Review of antibody Fv designs against an archaeal PRC-barrel domain-containing protein

The site on this target, a PRC-barrel domain-containing protein from Archaea, posed a mixed chemical problem. Aliphatic residues (I6, A8, L11, V32, L39, V74) sat beside two glycines, G37 and G38, and strand backbone that can hydrogen-bond. Polar and charged residues such as R3, Y5, Q10, E34 and Y68 lay around them. A binder had to cover the greasy surface without leaving polar groups unsatisfied. Structures and binding outcomes alike were computed, not measured, so whether any design really binds is unknown.

Target sequence: MTRKYIIARQLGGKAVITASGEKIGRLDDVVVNEVTGGLVSILVEPEPSAKANMPYPKDERGYCQIPYDRVNAVGEMVVIRDID

The binder was an antibody Fv with a heavy chain (HC) and a light chain (LC), each numbered sequentially from its first residue. In the starting model, HC I31, L55, F57 and F101 covered aliphatic surface, HC N52 and N59 hydrogen-bonded to target backbone, and the LC made fewer contacts.

Starting design: VH: QVQLQQSGPELVRPGVSVKISCKGSGHTSTIYLIHWVRQSHVKSLEWIGVINPALDFINYNQRFKGKATMTVDKSSSTAYLELARLTSEDSAIYYCSRSSFVSPVPLEYWGQGTTLTVSS VL: DIMLTQSPLSLPVSLGDQASISCRSSQGIDEDDGDSYFEWYLQKPGQSPKLLIYKISNRASGVPDRFSGSGSGTDFILKISRVEAEDLGVYYCFQVSDTPITFGGGTKLEIK

Predicted structure:
Amino acid sequence: MTRKYIIARQLGGKAVITASGEKIGRLDDVVVNEVTGGLVSILVEPEPSAKANMPYPKDERGYCQIPYDRVNAVGEMVVIRDID
Amino acid sequence: QVQLQQSGPELVRPGVSVKISCKGSGHTSTIYLIHWVRQSHVKSLEWIGVINPALDFINYNQRFKGKATMTVDKSSSTAYLELARLTSEDSAIYYCSRSSFVSPVPLEYWGQGTTLTVSS
Amino acid sequence: DIMLTQSPLSLPVSLGDQASISCRSSQGIDEDDGDSYFEWYLQKPGQSPKLLIYKISNRASGVPDRFSGSGSGTDFILKISRVEAEDLGVYYCFQVSDTPITFGGGTKLEIK
């Protein structure tokens, strides 16, 4: 495996919103590249209203894994591209 | 625009330590990566390591463990590289490189370089 | 460590020529999770390296479309369809697939 995961609890709890401002969930954790420390994906607990429309893989808890290329920013909030 | 300003050239004797700084400006991201790379005539480019201070993430090239120490002062947006027990083999140009945590490019923006000369 | 071997070491050209620079890795470069594993940089005299290509074939912002990258596995190529004076300098390949990050030895693009 050329990539490894690190889950970083310091970022947990941030709101995850779309570029248009819709809250779709809460940041649970991040997966980072073990070589570089850059973002690979985020793990998101979806809002109940957003669950059915999420086009992302889900884990056993129903949490979505959103790849880094859909993530615009990670700051006070996490901003992702609008969902089609 | 992201700009990285490194500290000036260093001329030192073998056996001492040096600390090189890399100050960033013009960026909008609070979560970022800093890489350190050196360039010498003999070995060309060598990666020293990467630090993500927001995640307490550090990955050193094994060849530089014990030689190099990377730190970041978040309040001043300044990264530091400390090099210990210098020898002539450590003479090189040292670069910092910065990217956003979400960037697909890990070595996106580069400082101007800091020349280190270790001579007896 | 993954070793990167560039060829040629020196590439003399006339302005307007095509140029092709090769980089071979000692092991396969994986494209996992869409992250960038292979990059090309240009270093002009007295300057730091400047990104040209990331993730094998994506041009960085501001890089002319005469630059193209391709390859897979262990064999990677940077092509310049029509060399201009601003293209002269030393080209380096980078791999970011495995620790430590490693670099090719460089290819100097220069005028005949």

The first design combined HC I31->N, HC F101->L and LC D32->S. Predicted binding to the target moved sharply downward, and the baseline stayed as it was. In the baseline, CDR-H1 I31 had packed against target L11 and V74, and CDR-H3 F101 had covered V32, G38, L39 and V74, while CDR-L1 D32 only grazed T2. The new complex could not be modelled with confidence. Polar N was probably a poor match for L11 and V74, but the three mutations were not separated.

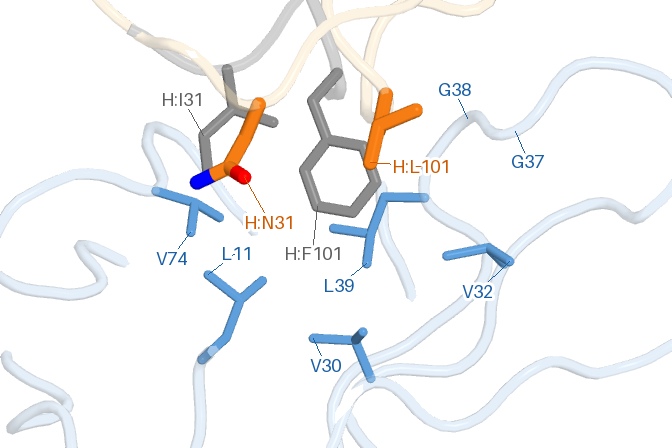
HC F101->L and I31->N laid onto the earlier design's pose, with old side chains gray, new ones orange and target residues, including L11, L39 and V74, blue. Here and below, any dashes link polar atoms that lie close in one sampled model; the discussion ignores those that don't recur across predictions.

The next design carried HC L55->R alone. Its predicted affinity trailed far behind that of the baseline, which was kept. L55, in CDR-H2, had packed on target A8, L11 and V32. No reliable pose emerged for R55; a likely reason is that a positive charge is costly to bury among aliphatic side chains.

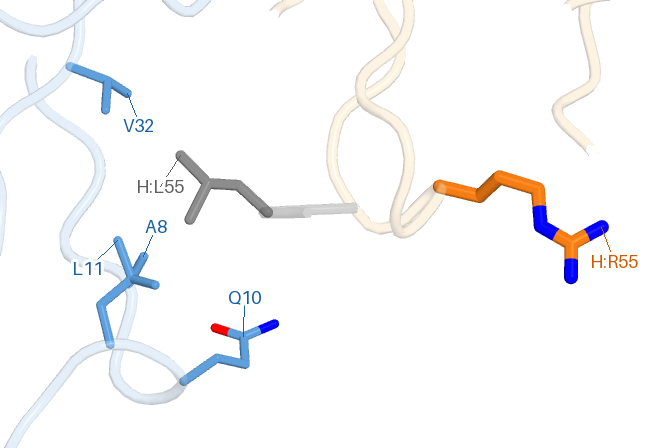
HC L55->R laid onto the earlier design's pose, near target A8, Q10, L11 and V32.

HC N59->F was tried next, also in CDR-H2. The variant should bind the target much less tightly than the baseline, so it was not carried forward. The N59 side chain had hydrogen-bonded to the backbone of target V35. F has no polar side-chain group to replace that bond, which may explain the loss, although the new pose was too uncertain to show what F59 did.

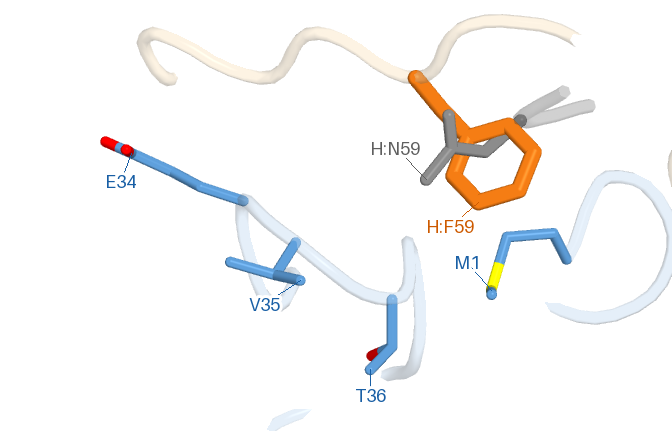
HC N59->F near target M1, E34, V35 and T36.

HC L55->F returned to the position facing A8, L11 and V32. Predicted binding to the target again went steeply downward, and the baseline held. F is hydrophobic, so polarity cannot be the objection here. Its larger, rigid ring may simply have been too big for the space L55 filled, but the model gave no dependable placement to confirm this.

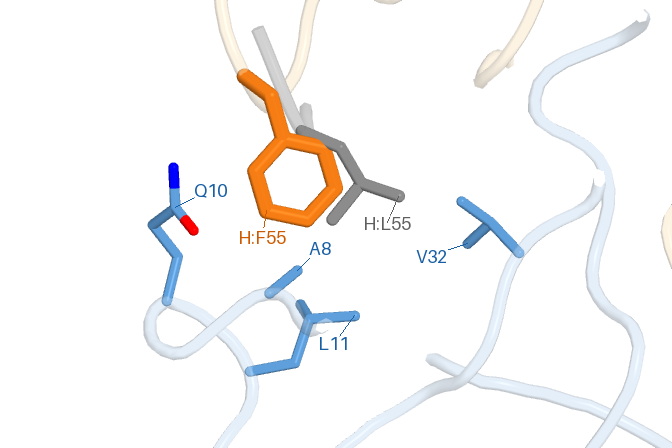
HC L55->F laid onto the earlier design's pose, near target A8, Q10, L11 and V32.

Another design joined HC F57->I, HC P106->E and LC T99->S. Its predicted affinity exceeded that of the baseline, and all three mutations were carried forward. CDR-H2 F57 had packed on target I6, E34, T36 and G37; I57 packed on I6 and V32, an aliphatic match that may have helped. CDR-H3 E106 lost the contact P106 had made with T36, while CDR-L3 S99 still touched V35. Elsewhere, HC I31 gained a backbone-to-backbone hydrogen bond with V74, and HC N59 and V102 gained packing on V35 and V71. The credit cannot be divided among the three.

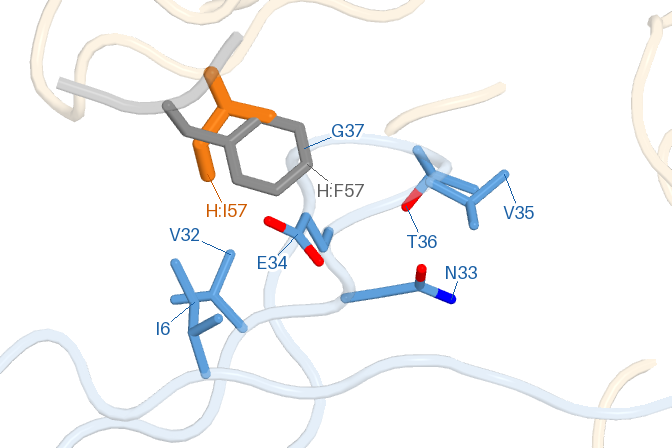
HC F57->I near target I6, V32, E34, T36 and G37.

LC E31->P, S97->I and S99->T came next, the last restoring the original T. This variant should bind the target about as well as the baseline, which was left unchanged. P31, like E31, made no lasting contact, I97 brushed M1 much as S97 had, and T99 stayed on V35. LC D33 gained a salt bridge with target R3, and LC D35 exchanged a hydrogen bond to Y68 for one to Y5. These shifts brought no predicted gain.

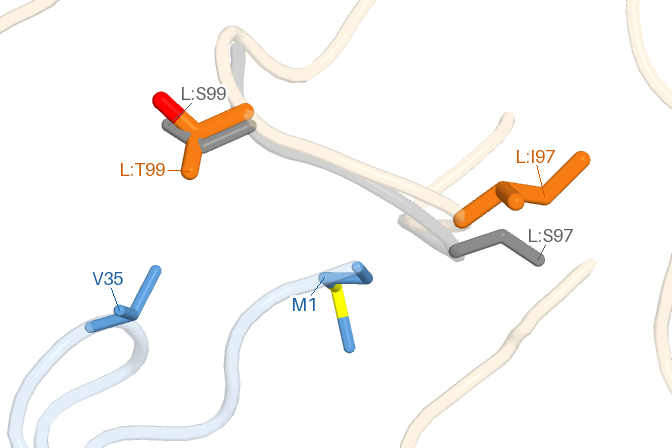
LC S99->T and S97->I near target M1 and V35.

LC S97->I was then paired with LC P100->S, both in CDR-L3. Predicted binding to the target moved upward, and the pair joined the baseline. Neither new side chain held a steady target contact. The visible change was at LC D35, which left Y68 and instead hydrogen-bonded to and packed on Y5. The contacts do not explain the improvement, and S97->I had brought none in its earlier combination.

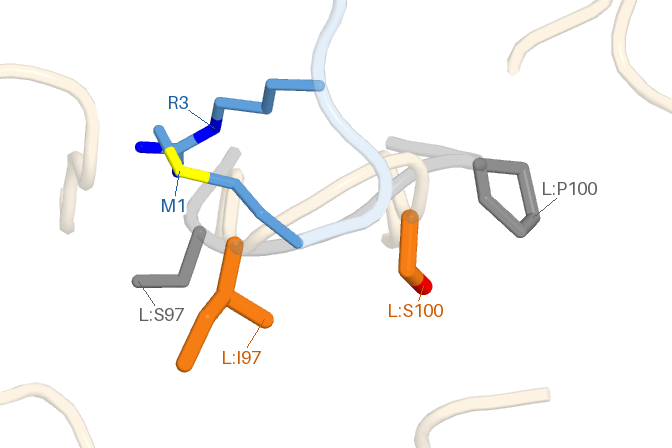
LC S97->I and P100->S near target M1 and R3.

HC F101->L was tested again, now with HC V105->I, both in CDR-H3. The predicted affinity trailed that of the baseline, so neither was kept. F101 had packed on target V30, V32, G38, L39 and V74; L101 kept the last three and the backbone-to-backbone hydrogen bond with L39, but lost V30 and V32. I105 still packed on T36, as V105 had. The smaller hydrophobic surface of L is a plausible cause, though the mutations were paired.

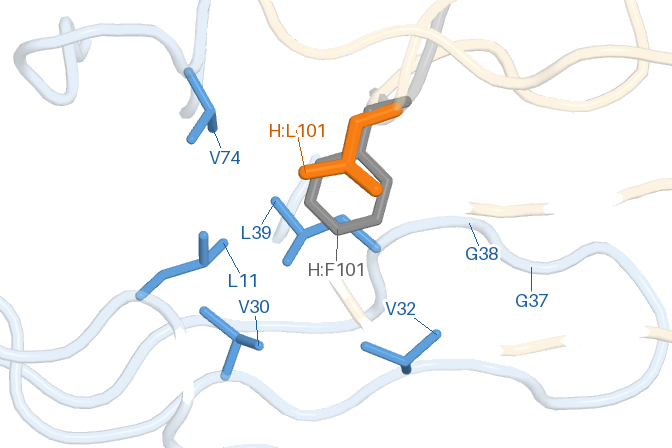
HC F101->L near target V30, V32, G38, L39 and V74.

LC S36->Y, in CDR-L1, was a single mutation. The variant should bind the target about as well as the baseline, which remained in place. S36 had hydrogen-bonded to target R3, and Y36 made no steady contact. That bond apparently contributed little to the prediction.

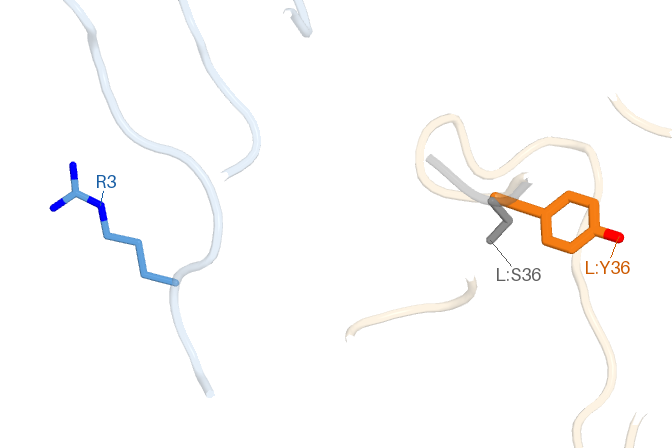
LC S36->Y near target R3.

HC L55->Y was combined with LC I97->G and LC D98->E. Predicted binding to the target dropped sharply, and the baseline stood. Y55 kept A8 and V32 and reached V30, but lost Q10 and L11, and HC I31 also came off L11. G97 only grazed V35, while E98 packed on K4. A bulky side chain with a polar hydroxyl may suit this aliphatic surface poorly, but the LC mutations could have contributed.

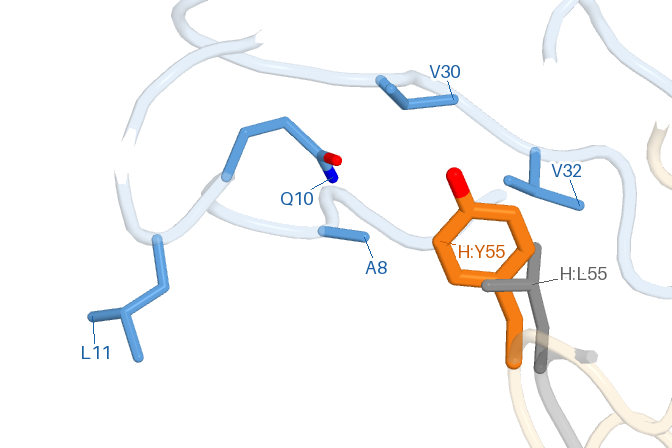
HC L55->Y near target A8, Q10, L11, V30 and V32.

LC D35->Q, in CDR-L1, followed. Its predicted affinity roughly equalled that of the baseline, and D35 was retained. D35 had formed a salt bridge with target R3 and a hydrogen bond to Y5; uncharged Q could not keep the salt bridge and packed on Y68 instead. The near-tie suggests that the charge pair mattered little to the prediction.

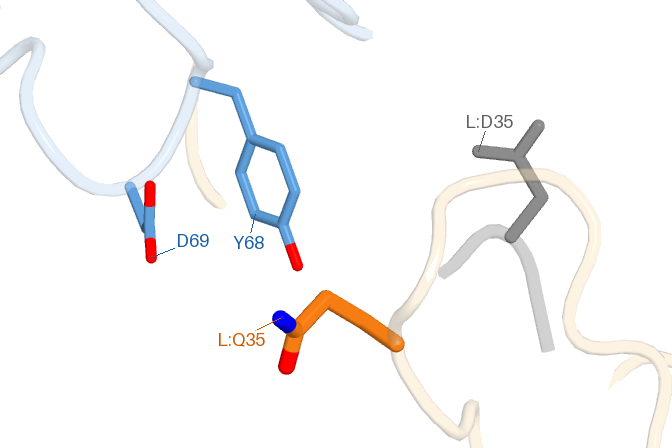
LC D35->Q in the new pose, with the old binder laid onto it, near target Y68 and D69.

HC N52->Y altered another CDR-H2 residue. The variant should bind the target far less tightly than the baseline, and it was dropped. The N52 side chain had hydrogen-bonded to the backbone of target G37. Y is much larger and may not have fitted there; its position could not be modelled reliably.

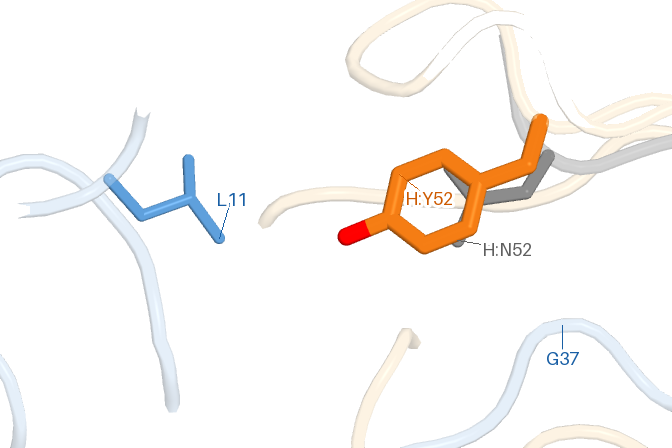
HC N52->Y near target L11 and G37.

LC S36->K, I97->M and D98->T were made together. Predicted binding to the target was essentially level, and the baseline was not replaced. K36 lost the hydrogen bond S36 had made to R3, perhaps because both side chains are positively charged. M97 and T98 made only glancing contacts, and LC D33 took over a hydrogen bond to Y5 as D35 let go of it.

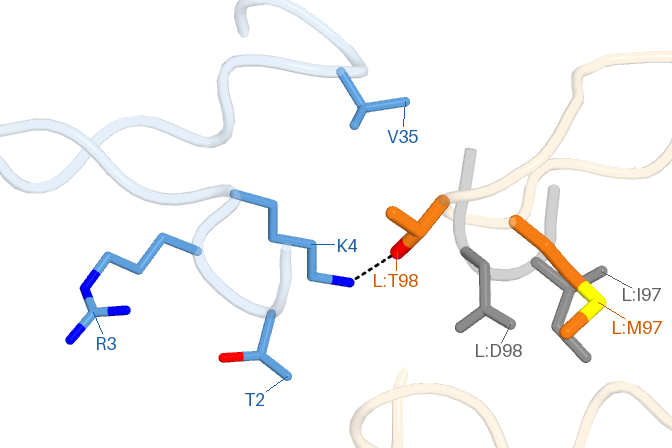
LC D98->T and I97->M near target T2, R3, K4 and V35.

LC I97->S, S99->T and S100->T changed three CDR-L3 residues. Their combined predicted affinity was about equal to the baseline's, so none was adopted. S99 had hydrogen-bonded to the backbone of target T2; T99, like S97 and T100, only grazed V35. LC D35 also lost Y5, and HC I57 lost E34. The contacts do not show what offset these losses.

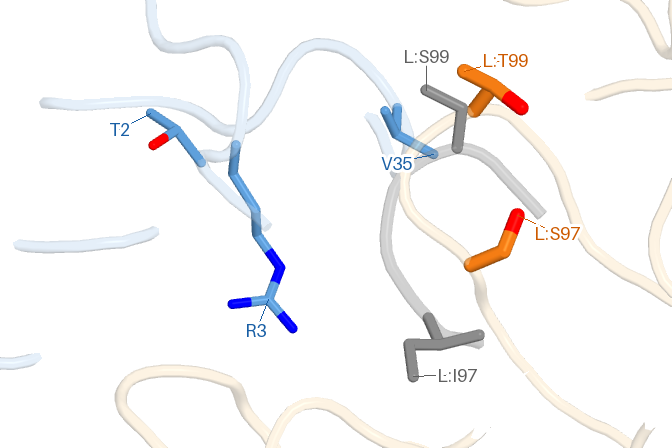
LC S99->T and I97->S near target T2, R3 and V35.

HC L55->V was tested alone. This variant should bind the target more tightly than the baseline, and it became the new one. V55 kept A8, L11 and V32 but gave up packing on Q10, to which HC D56 now hydrogen-bonded. HC F101 gained L11 and lost V30. The smaller aliphatic side chain probably fitted this surface better.

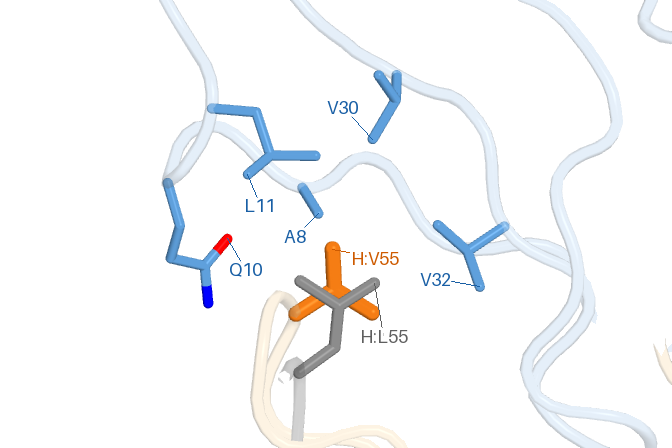
HC L55->V near target A8, Q10, L11, V30 and V32.

HC N59->Y was paired with LC D98->T. Predicted binding to the target fell steeply, and the baseline was kept. Y59 still packed on V35 but lost the side-chain hydrogen bond to its backbone. T98 gave up D98's packing on M1 for faint contacts with T2 and V35. The lost hydrogen bond is the likelier cause, since D98->T had earlier been part of a near-tie.

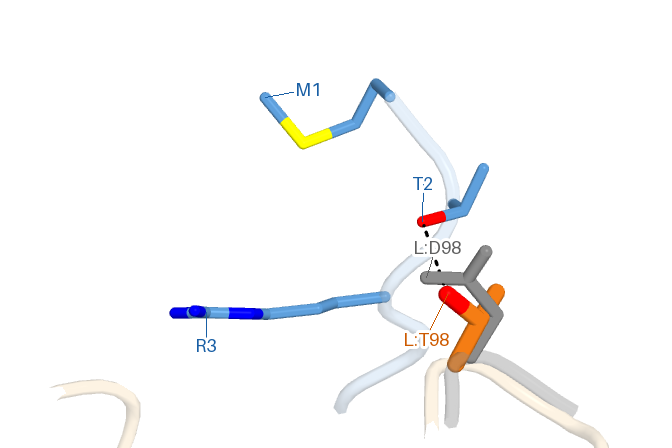
LC D98->T near target M1, T2 and R3.

The best design overall was therefore the one completed by HC L55->V. It also carried HC F57->I and P106->E, and LC T99->S, S97->I and P100->S. Its predicted binding was far better than that of the starting design, and its interface was modelled with confidence.

Final design: VH: QVQLQQSGPELVRPGVSVKISCKGSGHTSTIYLIHWVRQSHVKSLEWIGVINPAVDIINYNQRFKGKATMTVDKSSSTAYLELARLTSEDSAIYYCSRSSFVSPVELEYWGQGTTLTVSS VL: DIMLTQSPLSLPVSLGDQASISCRSSQGIDEDDGDSYFEWYLQKPGQSPKLLIYKISNRASGVPDRFSGSGSGTDFILKISRVEAEDLGVYYCFQVIDSSITFGGGTKLEIK

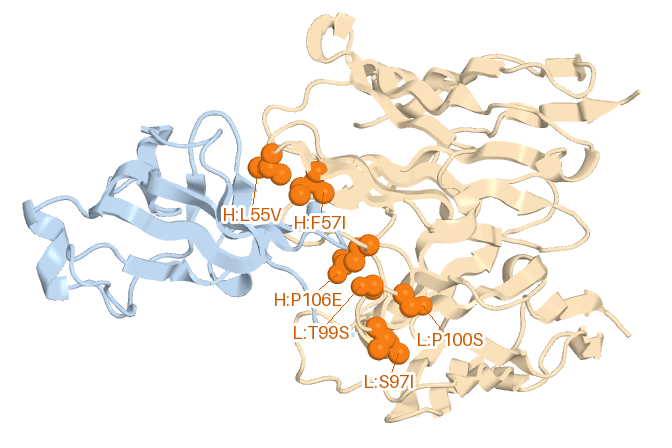
The whole final complex, with the target pale blue, the binder pale orange and the side chains that differ from the start shown as orange spheres.

For this target, the predictions favor an interface carried mainly by the HC. Position 55 wants a compact aliphatic side chain against A8, L11 and V32: V did better than L, R and F did far worse, and Y did far worse in a combination. Positions 52 and 59 favor N, whose side chain hydrogen-bonds to the backbone of G37 and V35 respectively; the aromatic replacements tried there were best avoided. Position 101 favors F over the aliphatic cluster, since both designs with L ranked lower, though neither tested it alone. I at 31 and 57 suits nearby aliphatic residues, but the evidence comes only from combined mutations. The LC appears more forgiving. Changes at 35 and 36 left the prediction about level, even when contacts with R3 were lost, so polar contacts there are a weak place to seek gains. S97->I with P100->S helped for reasons the contacts leave open. The main things to avoid are charge or bulk at HC 55 and the loss of the two N side chains that bond to target backbone.